# Substitutions in a minibinder against a DUF1488 protein

The target is a DUF1488 domain-containing protein from unclassified Hyphomicrobiales.

Target sequence: MPLLTDPDSAFIRTERGVAFAMREGSTRQACLVTMEALQDMRTKYHADALETSEEEVFQARRPEIEAIARAKFDRGDLSDDGMVEVRAADIS

Starting binder sequence: MNAEELKERILELARRIASSDDKREIGRNFKEAGKLFIELRAEDPELAKEALKEVIEIAKGMPKDERDIFLFRFAQIAPDAGDYEGRDLGLNQ

Backbone model:
Amino acid sequence: MPLLTDPDSAFIRTERGVAFAMREGSTRQACLVTMEALQDMRTKYHADALETSEEEVFQARRPEIEAIARAKFDRGDLSDDGMVEVRAADIS
Amino acid sequence: MNAEELKERILELARRIASSDDKREIGRNFKEAGKLFIELRAEDPELAKEALKEVIEIAKGMPKDERDIFLFRFAQIAPDAGDYEGRDLGLNQ
């Protein structure tokens, strides 16, 4: 069952990265985008990286991050603790 | 299981997650807790709110970074539990 955007748009910054949820039918799938991935996206897409926080990058690029998470989920690429983790290698 | 048994099982799973270094165990226990929470919320919504409050107490014993992800994941299972720290930390940003 495909992951869809969660209408609640919930997220939280952690030391590991930004955790967010996507909808899988009637339940939610926990996802995380790593700090390194967000830093790479900032470099690639935001000319003034010093003014843009990782949370702001996440919010600005959330559709792209969710598309990557959806693709990883579709191929069964979950971390051992059951999260879909978007890593720096996934950004390129 | 009746509602009280569901709550006690959920709390047992939460305690095992909070004390575990084994990612596979953590993943399995979150999956099972999610199924039980959905069932408990359908059976007794007020008891589900109590269970989440007790999960928050369990989280206080965890290192901060583990605690934040733990609470976030439980909050996504039980969205009608009212105000809790994990839900307030980033939901409107």
């Amino acid at each position: 069952m495909p992951l869809l955007t969660d209408p609640d748009s919930a997220f939280i910054r952690t030391e590991r990265g930004v955790a967010f949820a996507m909808r899988e039918g009637s339940t939610r799938q926990a996802c995380l985008v790593t700090m390194e991935a967000l830093q790479d996206m900032r470099t690639k897409y935001h000319a003034d990286a010093l003014e843009t926080s990782e949370e702001e990058v996440f919010q600005a690029r959330r559709p792209e991050i969710e598309a990557i998470a959806r693709a990883k989920f579709d191929r069964g690429d979950l971390s051992d603790d059951g999260m879909v983790e978007v890593r720096a290698a996934d950004i390129s | 299981m009746n509602a009280e048994e569901l709550k006690e099982r959920i709390l047992e799973l939460a305690r095992r997650i909070a004390s575990s270094d084994d990612k596979r165990e953590i993943g399995r226990n979150f999956k099972e807790a999610g199924k039980l929470f959905i069932e408990l919320r359908a059976e007794d919504p007020e008891l589900a709110k109590e269970a989440l409050k007790e999960v928050i107490e369990i989280a206080k014993g965890m290192p901060k970074d583990e605690r934040d992800i733990f609470l976030f994941r439980f909050a996504q299972i039980a969205p009608d539990a009212g105000d809790y720290e994990g839900r307030d930390l980033g939901l409107n940003q």

All structures and effects on binding are computed predictions, and none has been measured.

## Candidate 1: I69L and F72P

In binder helix 4, I69 rests against target T14, R16 and M83, and F72 against target A10, F11, I12, A19 and F20. Under I69L and F72P, predicted affinity drops sharply. The binder shifts pose, with L69 grazing target R16 and P72 meeting T14 and M83. Proline removes the aromatic ring and may distort the helix, although the substitutions are not separated here.

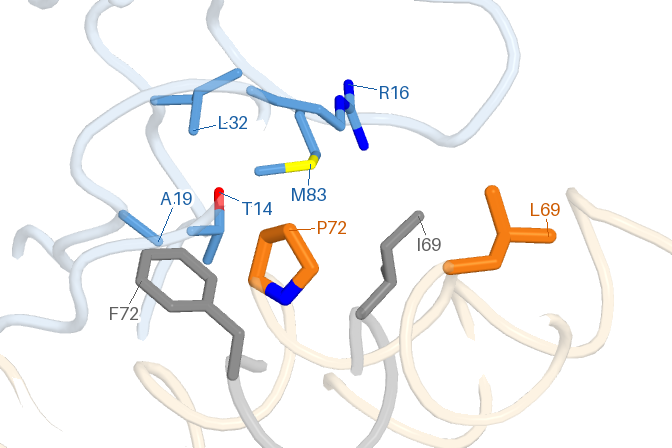
F72P and I69L (old side chains gray, new orange) near target T14, R16 and M83 (blue), with the old binder overlaid on the new pose. Throughout, dashed lines are the polar contacts of just the one model drawn; the description keeps to bonds found in a majority of the models.

## Candidate 2: R24F and I69T

Binder R24, in helix 2, touches target D80, while I69 covers target T14, R16 and M83. Modeling suggests that, upon R24F and I69T, the binder loses much of its affinity. No reliable pose emerges. Losing a positive charge beside an aspartate or making position 69 more polar could each contribute.

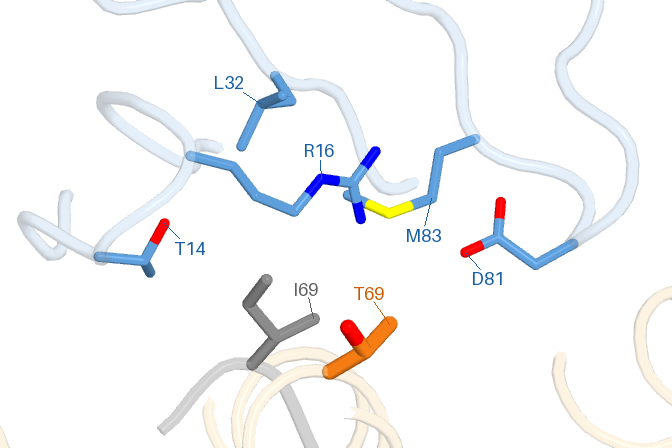
I69T with target T14, R16, L32 and M83.

## Candidate 3: R73G and P79S

In binder helix 4, R73 contacts target A30 and M83 and hydrogen-bonds to the D81 backbone, while P79 grazes target R28. With R73G and P79S, binding is predicted to be far looser than the baseline's. The binder cannot be placed with confidence. Glycine plausibly costs both the arginine's contacts and helix stability, though P79S may share responsibility.

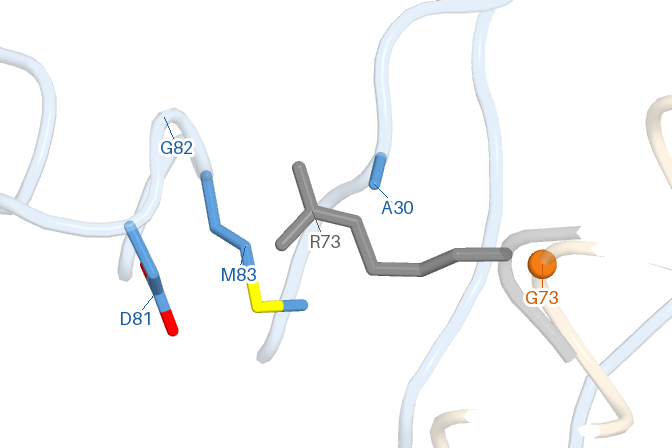
R73G with target A30, D81, G82 and M83.

## Candidate 4: L89W and G90V

Binder L89 and G90, in helix 5, make no lasting target contact. Under L89W and G90V, predicted affinity holds steady. Neither larger side chain engages the target, which probably explains the indifference. The starting design remains the baseline.

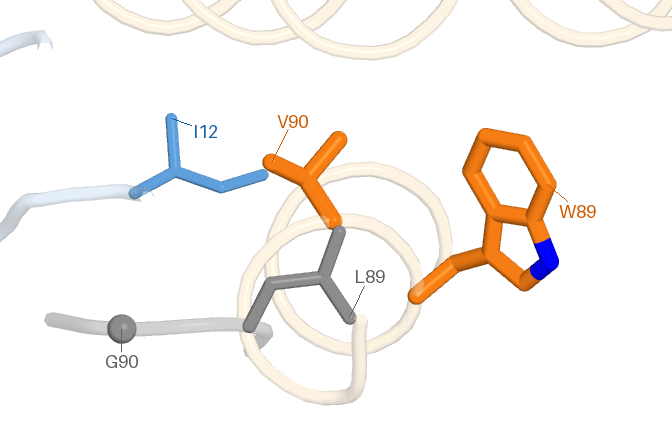
G90V and L89W with target I12, the old binder overlaid on the new pose.

## Candidate 5: R73H and L89V

Binder R73 reaches target A30, M83 and the D81 backbone, whereas L89 has no stable partner. Modeling suggests a large loss of affinity upon R73H and L89V. H73 touches target A30 and G82 but gives up M83 and the hydrogen bond, and binder R87 now lies near the similarly charged target R28. Since V89 stays unengaged, histidine's shorter reach is the likelier cause.

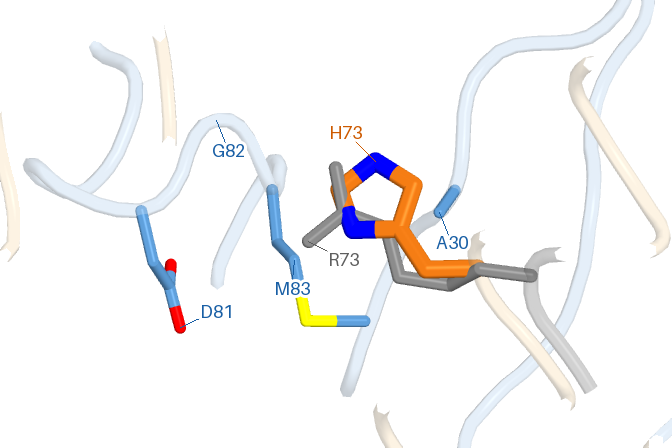
R73H with target A30, D81, G82 and M83.

## Candidate 6: K23E and L89A

Binder K23, in helix 2, lies against target D80 and D81, and L89 is off the interface. The K23E and L89A candidate is predicted to bind on par with the baseline and is not kept. E23 still touches both aspartates despite sharing their charge, perhaps because solvent screens the repulsion.

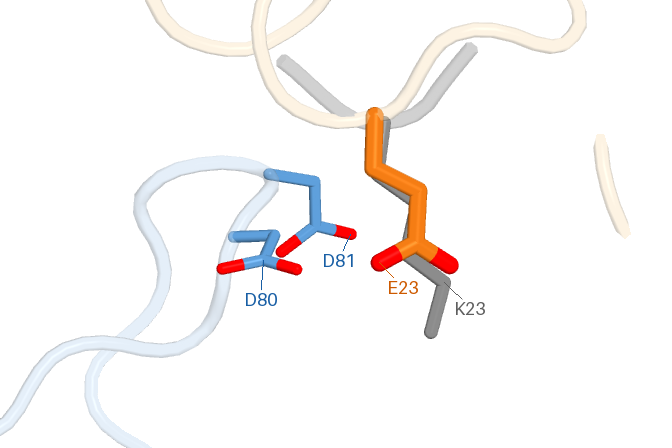
K23E with target D80 and D81.

## Candidate 7: F72Y

Binder F72 sits among the nonpolar target residues A10, F11, I12, A19 and F20. Under F72Y, predicted affinity goes down. Tyrosine keeps these contacts and adds hydrogen bonds to the backbone of target A10 and A21. Those bonds apparently fail to repay the cost of stripping water from a hydroxyl and fitting it into a hydrophobic site.

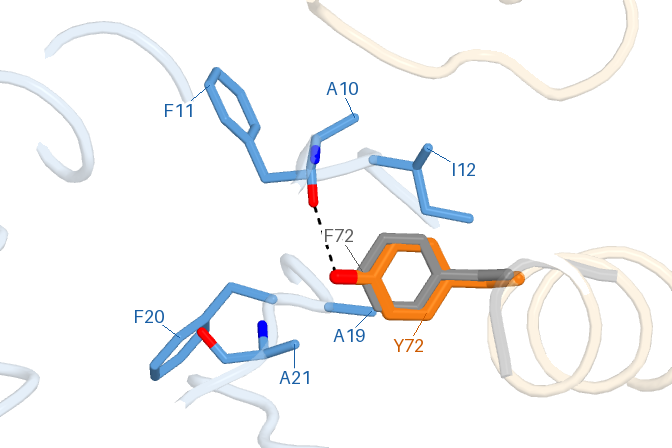
F72Y with target A10, F11, I12, A19, F20 and A21.

## Candidate 8: K23R and I26V

In binder helix 2, K23 contacts target D80 and D81, and I26 brushes D81. Modeling suggests that the binder retains its affinity upon K23R and I26V, and the baseline is unchanged. V26 remains marginal. R23 forms a salt bridge with target D81 but also approaches target R16, so attraction and repulsion may cancel.

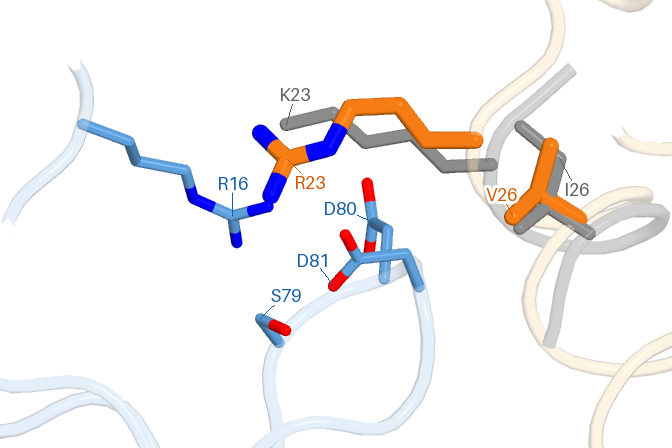
K23R and I26V with target R16, D80 and D81.

## Candidate 9: D68P and L91F

Binder D68, in helix 4, skims target I12 and T14, while L91, in helix 5, skims target A10 and F11. With D68P and L91F, predicted binding is tighter, and both enter the baseline. P68 makes only light contact, but F91 settles against target I12. The ring may bury more nonpolar surface, and proline may help by removing a charge nearby; neither is tested alone.

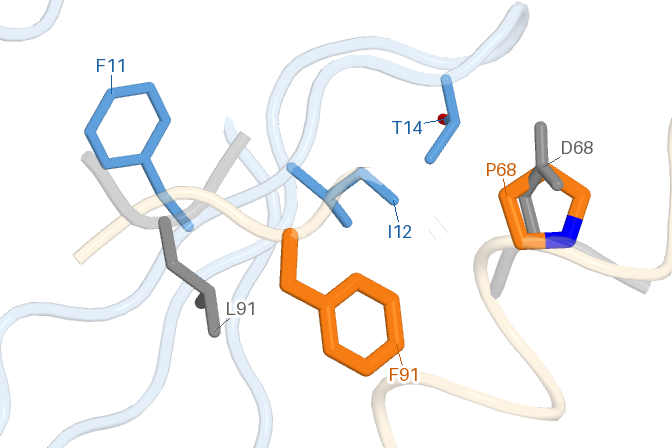
L91F and D68P with target F11, I12 and T14, the old binder overlaid on the new pose.

## Candidate 10: I69W and N92L

Binder I69 fits against target T14, R16 and M83, and N92, in helix 5, lightly touches target A10 and F11. Under I69W and N92L, predicted affinity falls steeply. There is no dependable pose to interpret. Tryptophan may be too bulky for the isoleucine's site, but an effect of N92L cannot be excluded.

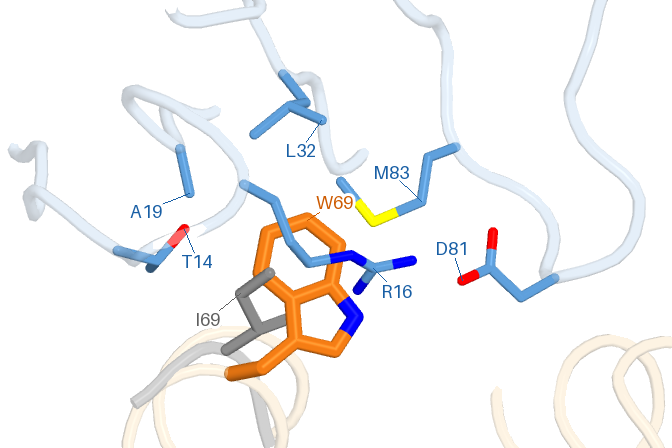
I69W with target T14, R16, L32 and M83.

## Candidate 11: N92K

Binder N92 has only glancing contact with target A10 and F11. Modeling suggests that the binder gains affinity upon N92K, which joins the baseline. K92 forms a salt bridge with target E55, leans on target F11 and makes a backbone-to-backbone hydrogen bond with it. Binder F72 also reaches target A21. The long, positive side chain probably helps anchor the binder's C-terminal end.

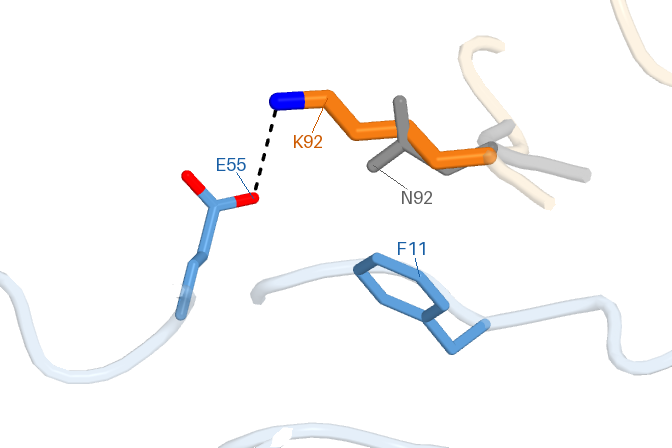
N92K with target F11 and E55.

## Candidate 12: D65G and L89P

Binder D65, in helix 4, sits near the likewise negative target E15, and L89 now grazes target I12. With D65G and L89P, binding is expected to be looser than the baseline's. G65 scarcely meets E15, P89 has no stable contact, and binder K92 and F72 lose target F11 and A21, respectively. Glycine and proline can both destabilize helices, which may outweigh any relief of repulsion.

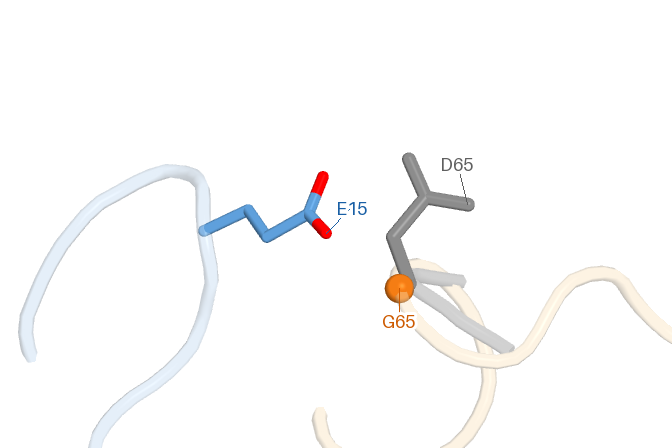
D65G with target E15.

## Candidate 13: Q76I and P79A

In binder helix 4, Q76 contacts target A21 and R28, and P79 now rests on R28. Under Q76I and P79A, predicted affinity goes up, and both are carried forward. These contacts persist, and I76 adds target A30. Binder D80 gains contact with target T27 and R28, including a hydrogen bond to the R28 backbone, although binder F72, F91 and K92 give up some interactions. Isoleucine plausibly suits the alanine-lined surface, while removing proline may let the helix settle closer.

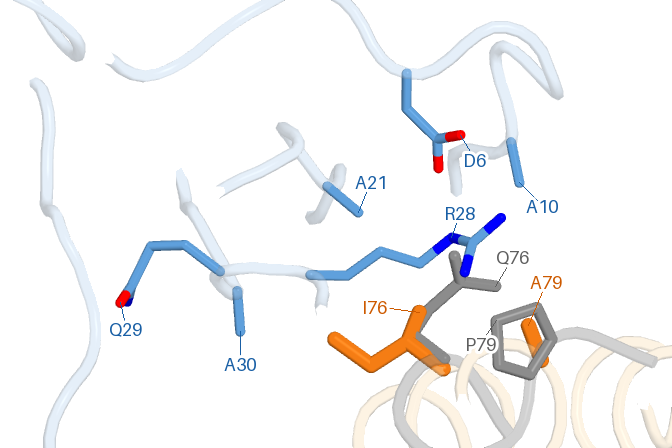
Q76I and P79A with target A21, R28 and A30.

## Candidate 14: R16K

Binder R16, in helix 1, has no persistent target contact. Modeling suggests that affinity is retained upon R16K, which is not adopted. Lysine preserves the charge and also stays off the interface, so little change would be expected.

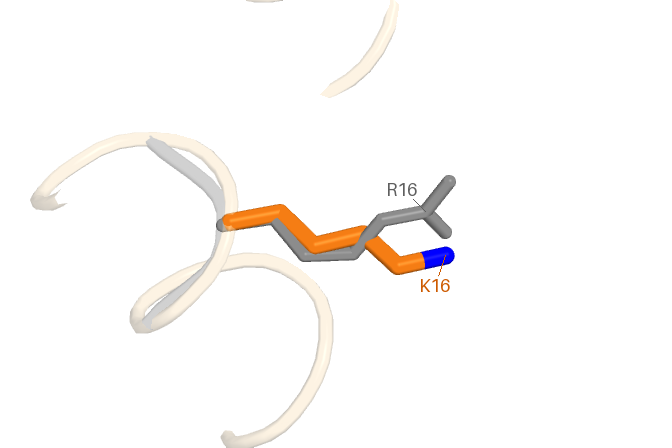
Binder substitution R16K, with no target residue near enough to draw.

## Candidate 15: G27F

Binder G27, in helix 2, hardly reaches the target loop at D80, D81 and G82. The G27F candidate is predicted to bind about as well as the baseline and is set aside. F27 lies along that loop, but binder F72 loses target F11 and I76 loses target A21. The added packing may be offset by a poorer fit along helix 4.

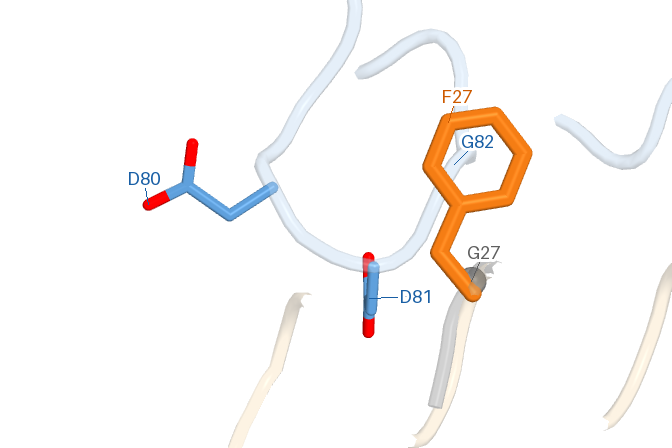
G27F with target D80, D81 and G82.

## Candidate 16: G27F and I69L

Binder G27 skirts the same loop, and I69 contacts target T14, R16 and M83. Under G27F and I69L, predicted affinity holds steady, and the baseline stands. F27 meets target D81 and G82, and L69 keeps the isoleucine's partners. Among other shifts, binder R73 gains a salt bridge with target D81, while P68 and F72 lose target T14 and F11. As G27F alone is neutral, leucine seems an even exchange.

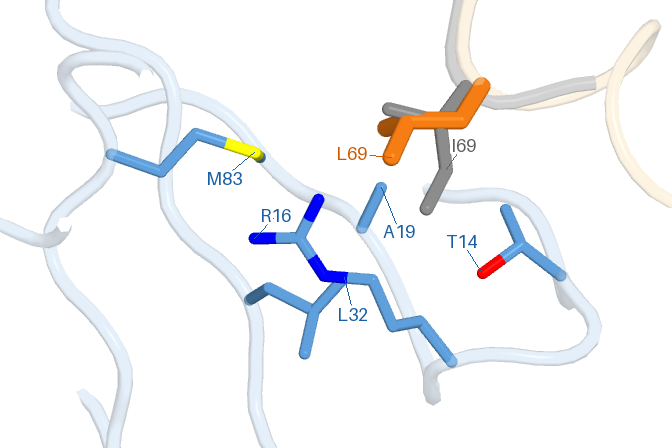
I69L with target T14, R16 and M83.

## Candidate 17: K23R and I69L

Binder K23 touches target D80 and D81, and I69 touches target T14, R16 and M83. Modeling suggests unchanged affinity upon K23R and I69L, and neither is kept. R23 retains both aspartates but nears the positive target R16, and L69 adds target L32. Binder R73 again bridges to target D81, and P68 loses target T14. This repeated tolerance of leucine points to F72P as the main liability in candidate 1.

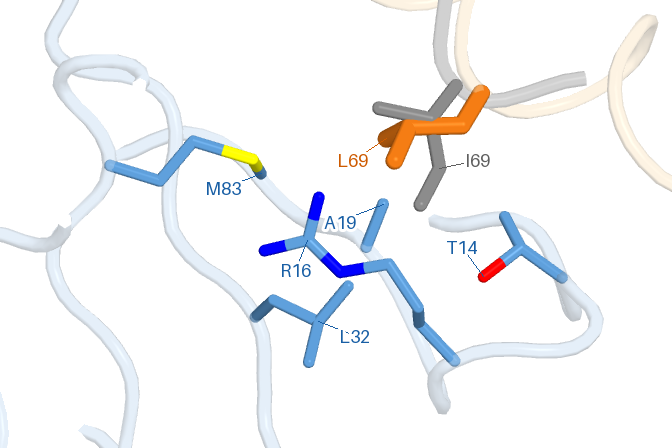
I69L with target T14, R16, L32 and M83.

## Candidate 18: D80Q

Binder D80, in helix 4, lies against target T27 and R28, forming a salt bridge with R28 and a hydrogen bond to its backbone. With D80Q, binding is predicted to be far looser than the baseline's. No trustworthy pose results. Neutral glutamine cannot form the salt bridge, and its extra length may also spoil the hydrogen bond.

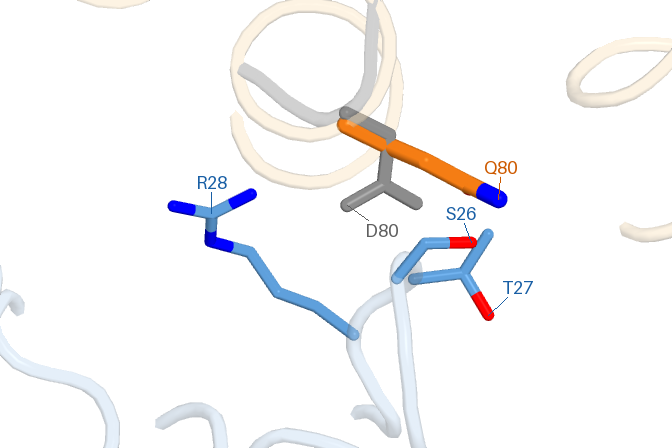
Binder D80Q with target S26, T27 and R28, the variant overlaid on the earlier design's pose.

## The final design and what the target favors

Candidate 13 is the best design overall. It carries D68P, Q76I, P79A, L91F and N92K, and is predicted to bind far better than the starting design.

Final binder sequence: MNAEELKERILELARRIASSDDKREIGRNFKEAGKLFIELRAEDPELAKEALKEVIEIAKGMPKDERPIFLFRFAIIAADAGDYEGRDLGFKQ

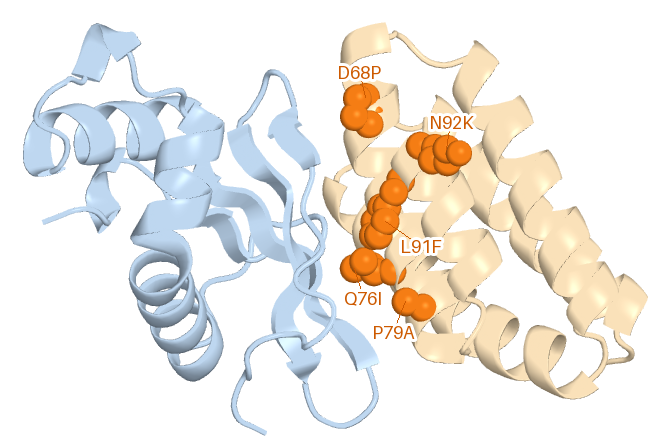
The final complex, with the target pale blue, the binder pale orange and side chains that differ from the start as orange spheres.

The predictions favor an interface carried by binder helix 4. Position 69 suits a medium aliphatic residue, isoleucine or leucine, against target T14, R16 and M83. Position 72 prefers phenylalanine in the nonpolar patch around target I12, A19 and F20. Arginine at 73 reaches the target D81 backbone, and aspartate at 80 pairs with target R28. Isoleucine at 76 and alanine at 79 help as a pair, as do proline at 68 and phenylalanine at 91. In helix 5, lysine at 92 helps on its own, probably through target E55 and F11.

The predictions argue against adding a hydroxyl at binder position 72 or replacing the aspartate at 80 with glutamine. Less directly, paired substitutions warn against shortening R73, placing threonine or tryptophan at 69, and introducing glycine at 65 or proline at 72 or 89. Changing the charge at 23 or adding bulk at 27 brings no predicted gain.